Side-chain edits in a minibinder against a mycobacterial cupin

The starting design was an 85-residue minibinder that laid its first helix across a cupin domain-containing protein from Mycobacteriaceae. That helix ran from the target's loops, over its strands, to a target helix, and a loop near the binder's C-terminus made further contact alongside it. All structures and binding effects described here were computed, and no binder was made or tested.

Target sequence (possibly one domain of the protein): MKDTIARTLHLATDDLPWVTTSPGFEMRVLHSRPEEGFTVSQIRAQPGVVHGWHRHSAPVFGYTTAGAWGHDENYEYRPGSYIFETPGVVHRFLNGPEVTEATFISYSDAEFINLETNEVTSRLTQAAMLDVYLCGCDDLGVPRPPVLT

Starting binder sequence: SLKGLSKEKQENIFFDLRIKLMNAFLAFKKGEDTDEIIAEIREILEKAKQLDTENAKKLYSVAEKLLSKAENGDFDIRYKDYRFL

This is the structural model for those sequences.
């Protein structure tokens, strides 16, 4: 069983392809282990990009490496910012005037919320996130990157 | 009608519809139940036409293309042709 052998896994990320998932918002998946409950991904957002209201039912860890973004218009998360999203918090992504890059470790699906009813109306699963990334890489005509699994 | 909502609320609905369209695309590409996928895309279209934003107009156009492929059983689809940009 390949994944039960103790070892260090390594992935050089600088040259990995980015896949656009919504206007001005790019993503790549570094590590996807749905049976262990987590996905590691990175985002790159163009200036002024907003991503819709959502929540996660389990922890999300984030670390910002470029730009400035936040869950409100103060854009508090800058290079070196570490964040922990408590399970169930409803928020949205707001990017400032620069290109933002950040890394996230997610332990659950993203649940998108209808603000009028406060109900979950759609879901981005960890499996769907990986599938979109790999499909997007195929569209670029590049070999599929060596996502850790 | 959803046109009476603020632009911010309409954009929130757009983001929800964007996720639903992506899930429909993935389900169709995997060969899941085509009748269910068609129903989901038609619901997306009905909601998107109730919005009065540029993003919603673009989403509507992309969803129409995917609906046509699903109705014809045409699995020759690429994410870049149906992703919202």
């Amino acid at each position: 069983m390949k994944d039960t052998i103790a070892r260090t896994l390594h992935l050089a990320t600088d040259d990995l392809p980015w896949v656009t998932t919504s206007p001005g918002f790019e993503m790549r998946v570094l590590h996807s282990r749905p049976e262990e409950g987590f996905t590691v991904s990175q985002i790159r957002a163009q200036p002024g990009v907003v991503h819709g209201w959502h929540r996660h039912s389990a922890p999300v860890f984030g670390y910002t490496t470029a730009g400035a973004w936040g869950h409100d218009e103060n854009y508090e998360y800058r290079p070196g910012s570490y964040i922990f999203e408590t399970p169930g918090v409803v928020h949205r992504f707001l990017n400032g005037p620069e290109v933002t890059e950040a890394t996230f470790i997610s332990y659950s699906d993203a649940e998108f919320i209808n603000l009028e009813t406060n109900e979950v109306t759609s879901r981005l699963t960890q499996a769907a996130m990986l599938d979109v990334y790999l499909c997007g890489c195929d569209d670029l005509g590049v070999p599929r990157p060596p996502v850790l699994t | 009608s959803l046109k009476g909502l603020s632009k911010e609320k309409q954009e929130n609905i757009f983001f929800d519809l964007r996720i639903k369209l992506m899930n429909a695309f993935l389900a169709f590409k995997k060969g899941e139940d085509t009748d269910e996928i068609i129903a989901e895309i038609r619901e997306i279209l009905e909601k998107a036409k109730q919005l009065d934003t540029e993003n919603a107009k673009k989403l509507y156009s992309v969803a129409e293309k995917l609906l046509s492929k699903a109705e014809n059983g045409d699995f020759d689809i690429r994410y870049k042709d149906y992703r919202f940009l």

Near the beginning of the binder's helix, Glu8 and Lys9 formed salt bridges with the target's Arg92 and Glu116. In the middle, binder Asp16, Ile19 and Asn23 met the target strand that includes Thr121 to Arg123. Farther along, binder Met22 and Leu26 rested against target Val132, as did Tyr79 from the binder's loop. Each variant was made from the running best and compared with it.

Variant 1. I19Y was predicted to weaken binding. In the binder's first helix, Ile19 had nestled against the target's Phe112 and Ser122. Tyrosine kept Phe112, reached Leu124 and hydrogen-bonded to His51, but binder Arg18 lost its bond to the target's Thr21 backbone, and other helix contacts lapsed. The large ring may have unsettled the helix, despite some gains in the binder's loop. Ile19 was retained.

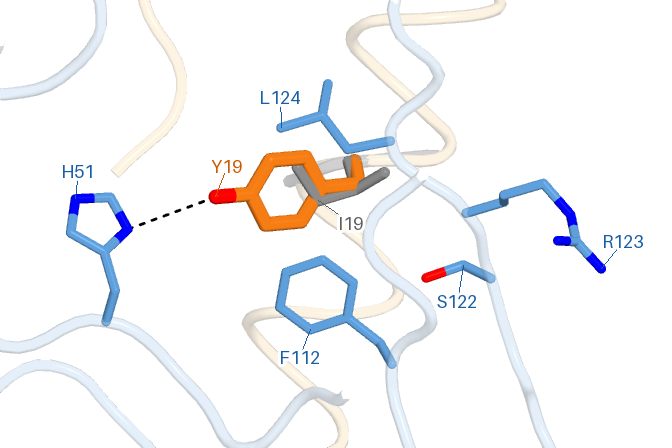
The I19Y edit near target His51, Phe112 and Leu124, with the old side chain gray, the new one orange and target residues blue. Throughout, dashed lines are the polar contacts of just the one model drawn; the discussion ignores those that don't recur across predictions.

Variant 2. D16S was predicted to boost binding greatly. Asp16, in the same helix, had already hydrogen-bonded to the target's Thr121 and Ser122. Serine bonded to both as well and engaged the Thr121 backbone, while binder Ile19 gained contact with target Arg123 and Leu124. A small, neutral hydroxyl can both donate and accept hydrogen bonds, and it probably fitted against this strand at less cost than a carboxylate stripped of water. This variant became the running best.

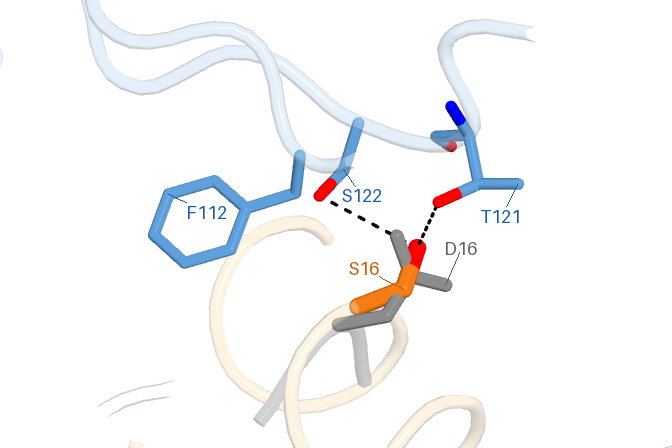
The D16S edit beside target Phe112, Thr121 and Ser122.

Variant 3. Y79W was predicted to be neutral. Both rings at this binder loop position touched the target's Thr21 and Val132, and the main-chain bond to target Asp139 persisted. The hydrogen bond to the target's backbone moved from Thr21 to Thr20, apparently an even exchange. Tyr79 stayed.

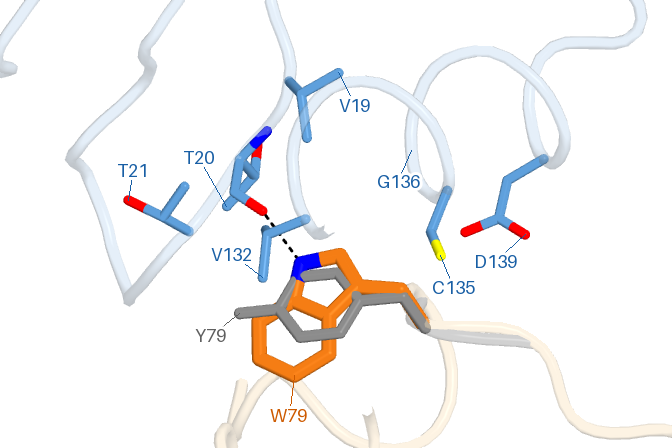
The Y79W edit among target Thr20, Thr21, Val132 and Asp139.

Variant 4. R18N and R83S together were predicted to strengthen binding. In the binder's helix, Arg18 had hydrogen-bonded to target His51, whereas the shorter asparagine bonded to the backbone of target Thr21. In the loop, Ser83 only grazed target Thr20, on which arginine had leaned. Binder Asn12 gained contact with target Trp53 and binder Phe14 with target Pro23, although Tyr79 left target Thr21. Removing long, charged side chains may have eased the fit, but neither edit could be credited alone. Both were carried forward.

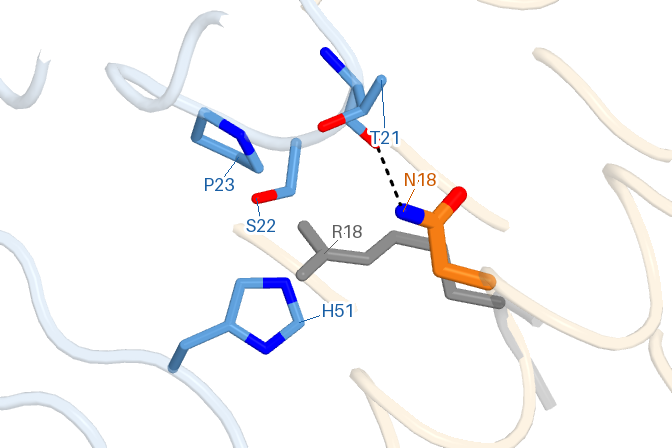
The R18N edit near target Thr21, Ser22, Pro23 and His51.

Variant 5. R78K left predicted binding about the same. Arg78, in the binder's loop, had hardly reached the target's Asp139. Lysine lay against it without forming a salt bridge, and binder Tyr79 lost contact with target Gly136. Exchanging positive residues at this edge seemed to matter little, and the edit was not kept.

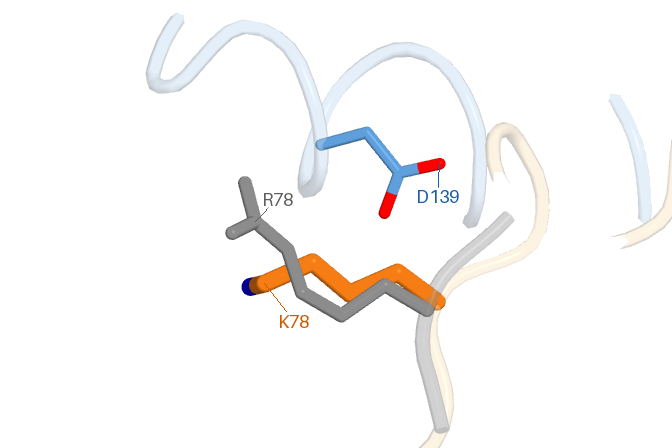
The R78K edit next to target Asp139.

Variant 6. With K20E, the binder was no more or less likely to bind, by the model. Lys20 of the helix had rested on the target's Ser122, and glutamate merely brushed Thr121 and Ser122. Tolerance of a charge reversal suggested that the positive charge contributed little here. The running best was unchanged.

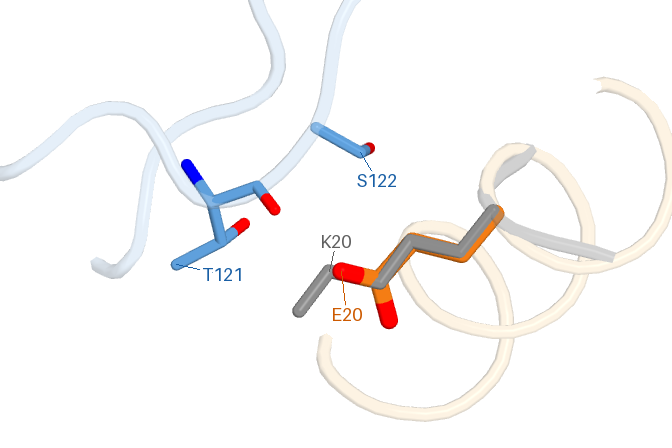
The K20E edit beside target Thr121 and Ser122.

Variant 7. N12E was predicted to be strongly deleterious. Asn12, early in the binder's helix, had hydrogen-bonded to the backbones of target Trp53 and Ile113. Glutamate bonded to the Trp53 side chain instead, and binder Ser16 lost its bonds to target Ser122. An amide can donate hydrogen bonds to backbone carbonyls, which a carboxylate cannot, so the longer, charged residue probably disrupted a shared polar network. Asn12 was retained.

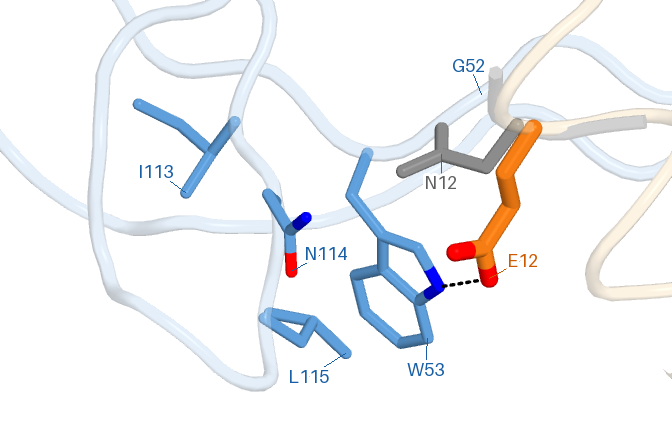
The N12E edit among target Gly52, Trp53, Ile113 and Asn114.

Variant 8. For L85E, the predicted effect was neutral. The binder's terminal leucine had made only glancing contact with target Thr20, and glutamate made no lasting contact at all. Binder Phe84 settled against target Thr21 and Ser22, with no evident benefit. The end of the chain appeared to contribute little, and Leu85 stayed.

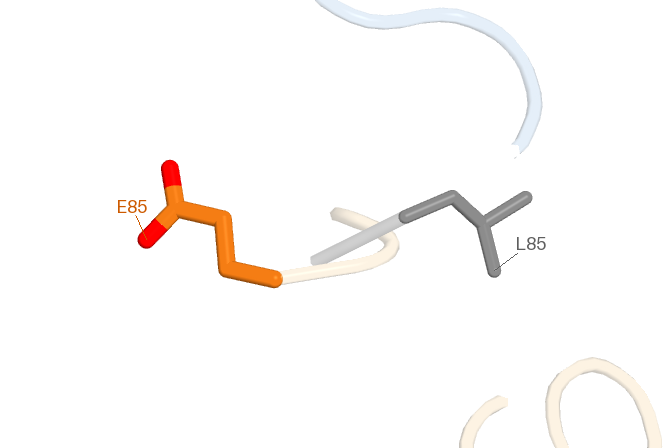
The L85E edit, with the old binder laid onto the new pose and no target residue close enough to be drawn.

Variant 9. K80N was predicted neither to strengthen nor to weaken binding. This binder loop residue hydrogen-bonded to target Asp139 through its main chain, which may explain why its side chain could be exchanged. Asparagine kept that bond, and both it and binder Arg78 came to rest against Asp139. The edit was set aside.

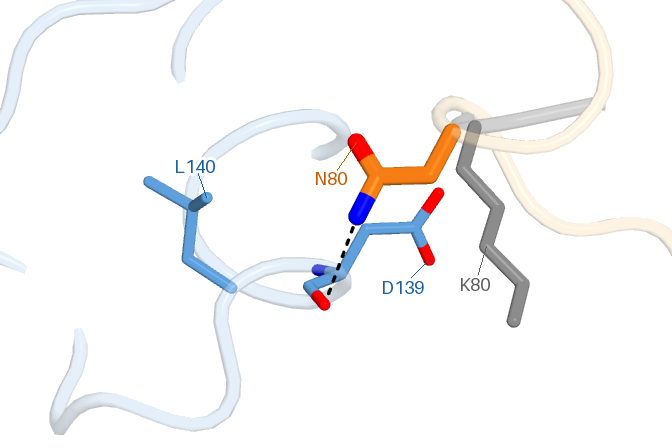
The K80N edit near target Asp139 and Leu140.

Variant 10. The L26A variant was predicted to bind more weakly. From the binder's helix, Leu26 had covered Ala128, Asp131 and Val132 on the target's helix. Alanine scarcely reached the latter two. Its methyl group presumably left uncovered the nonpolar surface that leucine had buried, and Leu26 was kept.

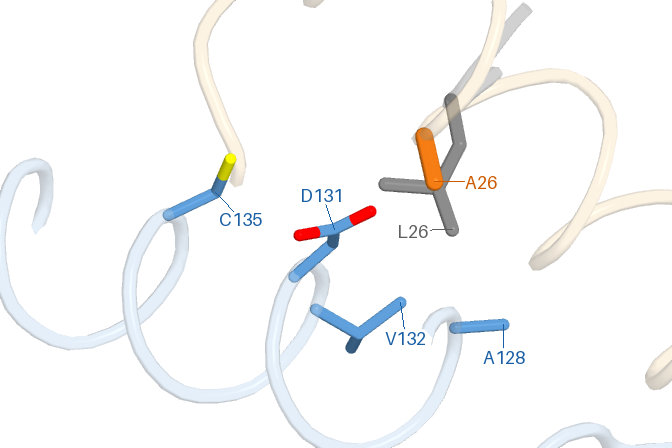
The L26A edit facing target Ala128, Asp131 and Val132.

Variant 11. K20Y was predicted to diminish binding. Tyrosine preserved lysine's contact with target Ser122 and added a hydrogen bond to the Thr121 backbone. However, binder Ser16 lost bonds to both of those residues, and binder Asn23 lost its bond to the backbone of target Arg123. Since glutamate had been tolerated here, the likelier cause was a bulky ring disturbing its neighbours rather than the loss of lysine. Lys20 remained.

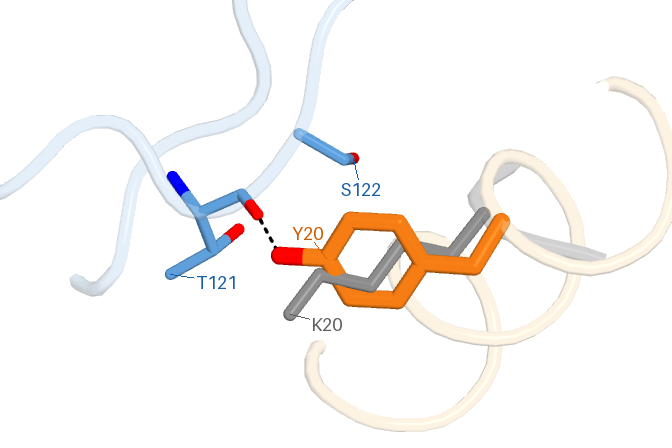
The K20Y edit beside target Thr121 and Ser122.

Variant 12. The pair E8R and F15S, both in the binder's helix, made binding less likely, by the model. Arg8 replaced a salt bridge to target Arg92 with an approach between like charges. Phe15 had lain over the target's Val50, His51 and Gly52, whereas serine bonded to the Gly52 backbone and touched Phe112. Either repulsion or the loss of aromatic cover could have been responsible, and neither edit was kept.

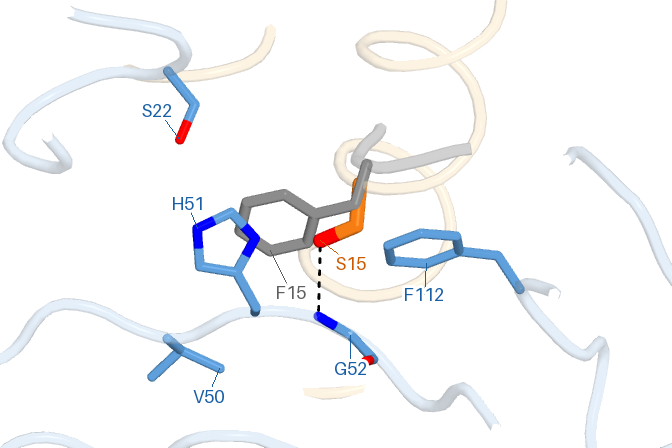
The F15S edit near target Val50, His51, Gly52 and Phe112.

Variant 13. Y79W, now in a binder carrying Asn18 and Ser83, was predicted to be beneficial. Tryptophan preserved tyrosine's bond to the target's Thr20 backbone, its contact with Val132 and its main-chain bond to Asp139, but gave up Val19, Cys135 and Gly136. These contacts did not explain the gain. The contrast with variant 3 suggested that the ring's value depended on its surroundings. This variant became the running best.

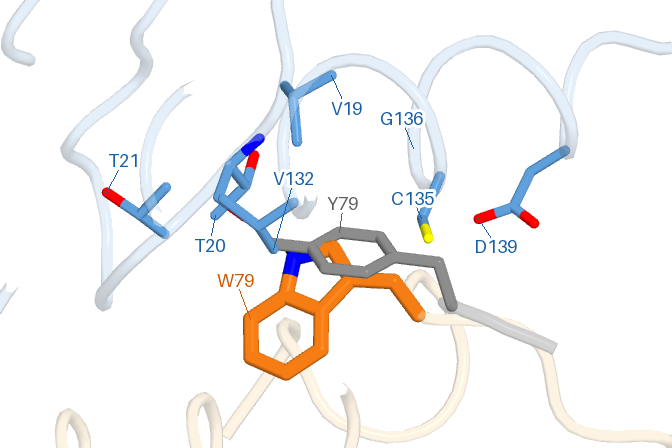
The Y79W edit among target Val19, Thr20, Val132, Cys135 and Asp139.

Variant 14. E8H with R78K had no appreciable predicted effect. Histidine gave up the binder helix's salt bridge to target Arg92 and only skimmed that residue, while Lys78 in the loop again lay against target Asp139. Since R78K alone had been neutral earlier, the salt bridge appeared dispensable. Neither edit was adopted.

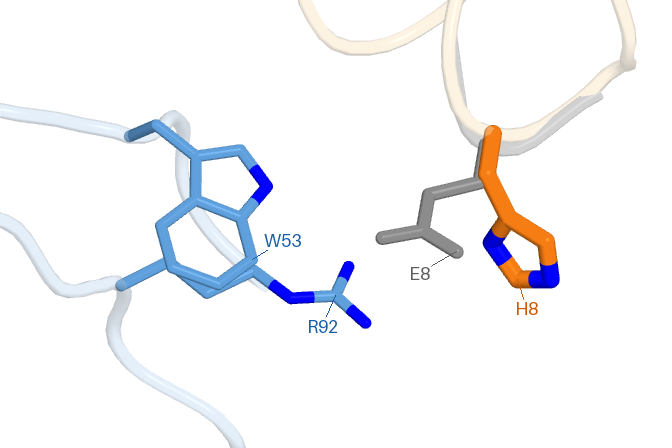
The E8H edit near target Trp53 and Arg92.

Variant 15. Combining E8D with K80M was predicted to be neutral. The shorter aspartate still formed a salt bridge with target Arg92. Methionine, like lysine, lay against target Asp139 and bonded to it through the main chain, further suggesting that binder position 80 needed no charge. The running best stood.

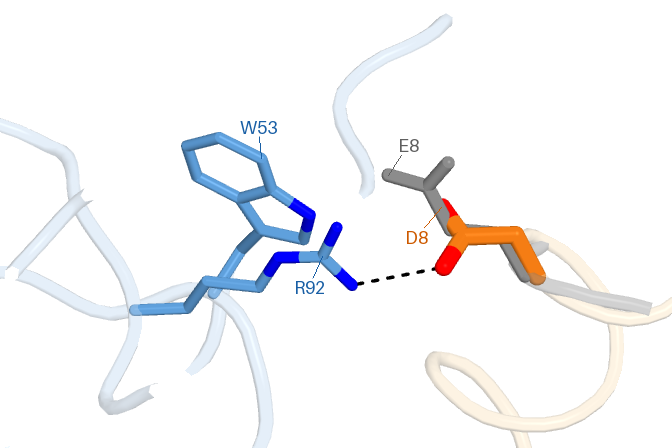
The E8D edit near target Trp53 and Arg92.

Variant 16. M22F was predicted to weaken binding sharply. At this position in the binder's helix, both side chains touched the target's Thr21 and Val132, and binder Ile19 and Trp79 even gained contacts. The contacts therefore offered no explanation, although a rigid ring may have fitted poorly in a space to which flexible methionine could conform. Met22 was retained.

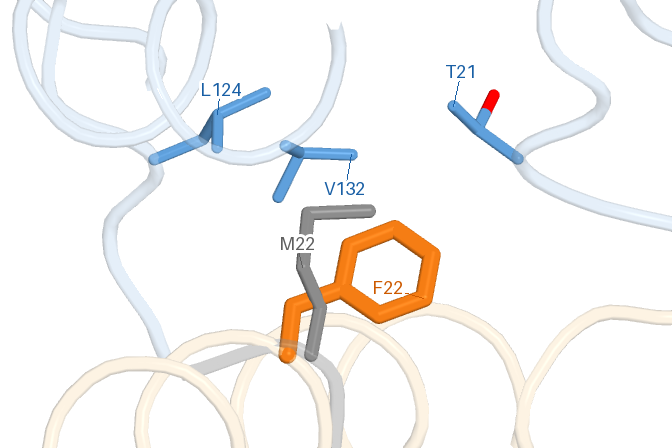
The M22F edit among target Thr21, Leu124 and Val132.

Variant 17. E8R on its own left predicted binding essentially unchanged. The salt bridge to target Arg92 disappeared, and the binder's arginine found no stable partner. This pointed to F15S as the likelier source of the loss in variant 12, although the background now included Trp79 and the like charges no longer lay close. Glu8 stayed.

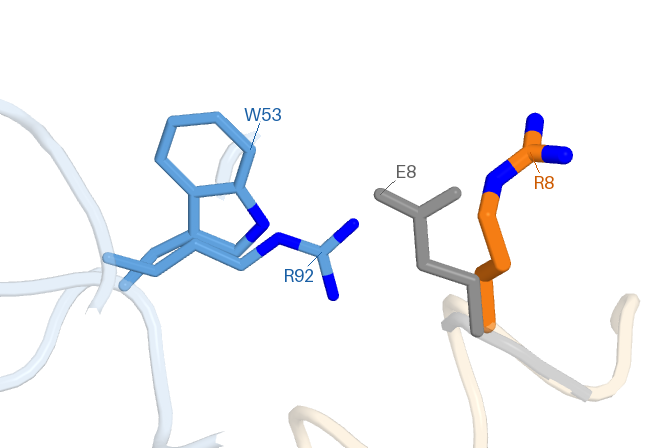
The E8R edit near target Trp53 and Arg92.

The best design overall was variant 13, which carried D16S, R18N, Y79W and R83S. It was predicted to bind much more tightly than the starting design, and its interface was modelled with confidence.

Final binder sequence: SLKGLSKEKQENIFFSLNIKLMNAFLAFKKGEDTDEIIAEIREILEKAKQLDTENAKKLYSVAEKLLSKAENGDFDIRWKDYSFL

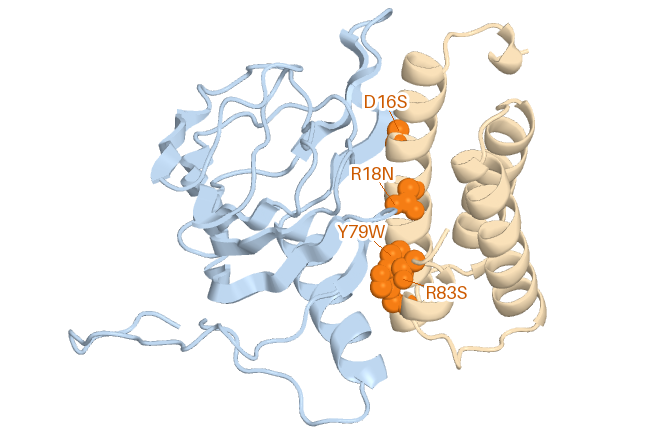
The whole final complex, with the target pale blue, the binder pale orange and side chains that differ from the start shown as orange spheres.

Against this target, the predictions favored compact, neutral hydrogen-bonding residues where the binder's helix met target backbone: asparagine at binder position 12 for Trp53 and Ile113, and serine at 16 for Thr121 and Ser122. Asparagine at 18, reaching target Thr21, was favored in combination with serine at 83.

They also favored nonpolar side chains of matching shape: isoleucine at binder position 19 against target Phe112 and Leu124, methionine at 22 and leucine at 26 around target Val132, and probably phenylalanine at 15 over the target's Val50 to Gly52 loop. Tryptophan at 79 helped only once Asn18 and Ser83 were present.

The changes to avoid, by the model, were acidic residues at binder positions 12 and 16, aromatic rings at 19, 20 and 22, and trimming 26 to alanine. Binder positions 8, 78, 80 and 85 tolerated the replacements tried, suggesting that predicted binding depended more on fit and backbone hydrogen bonds along the helix than on charges at the rim.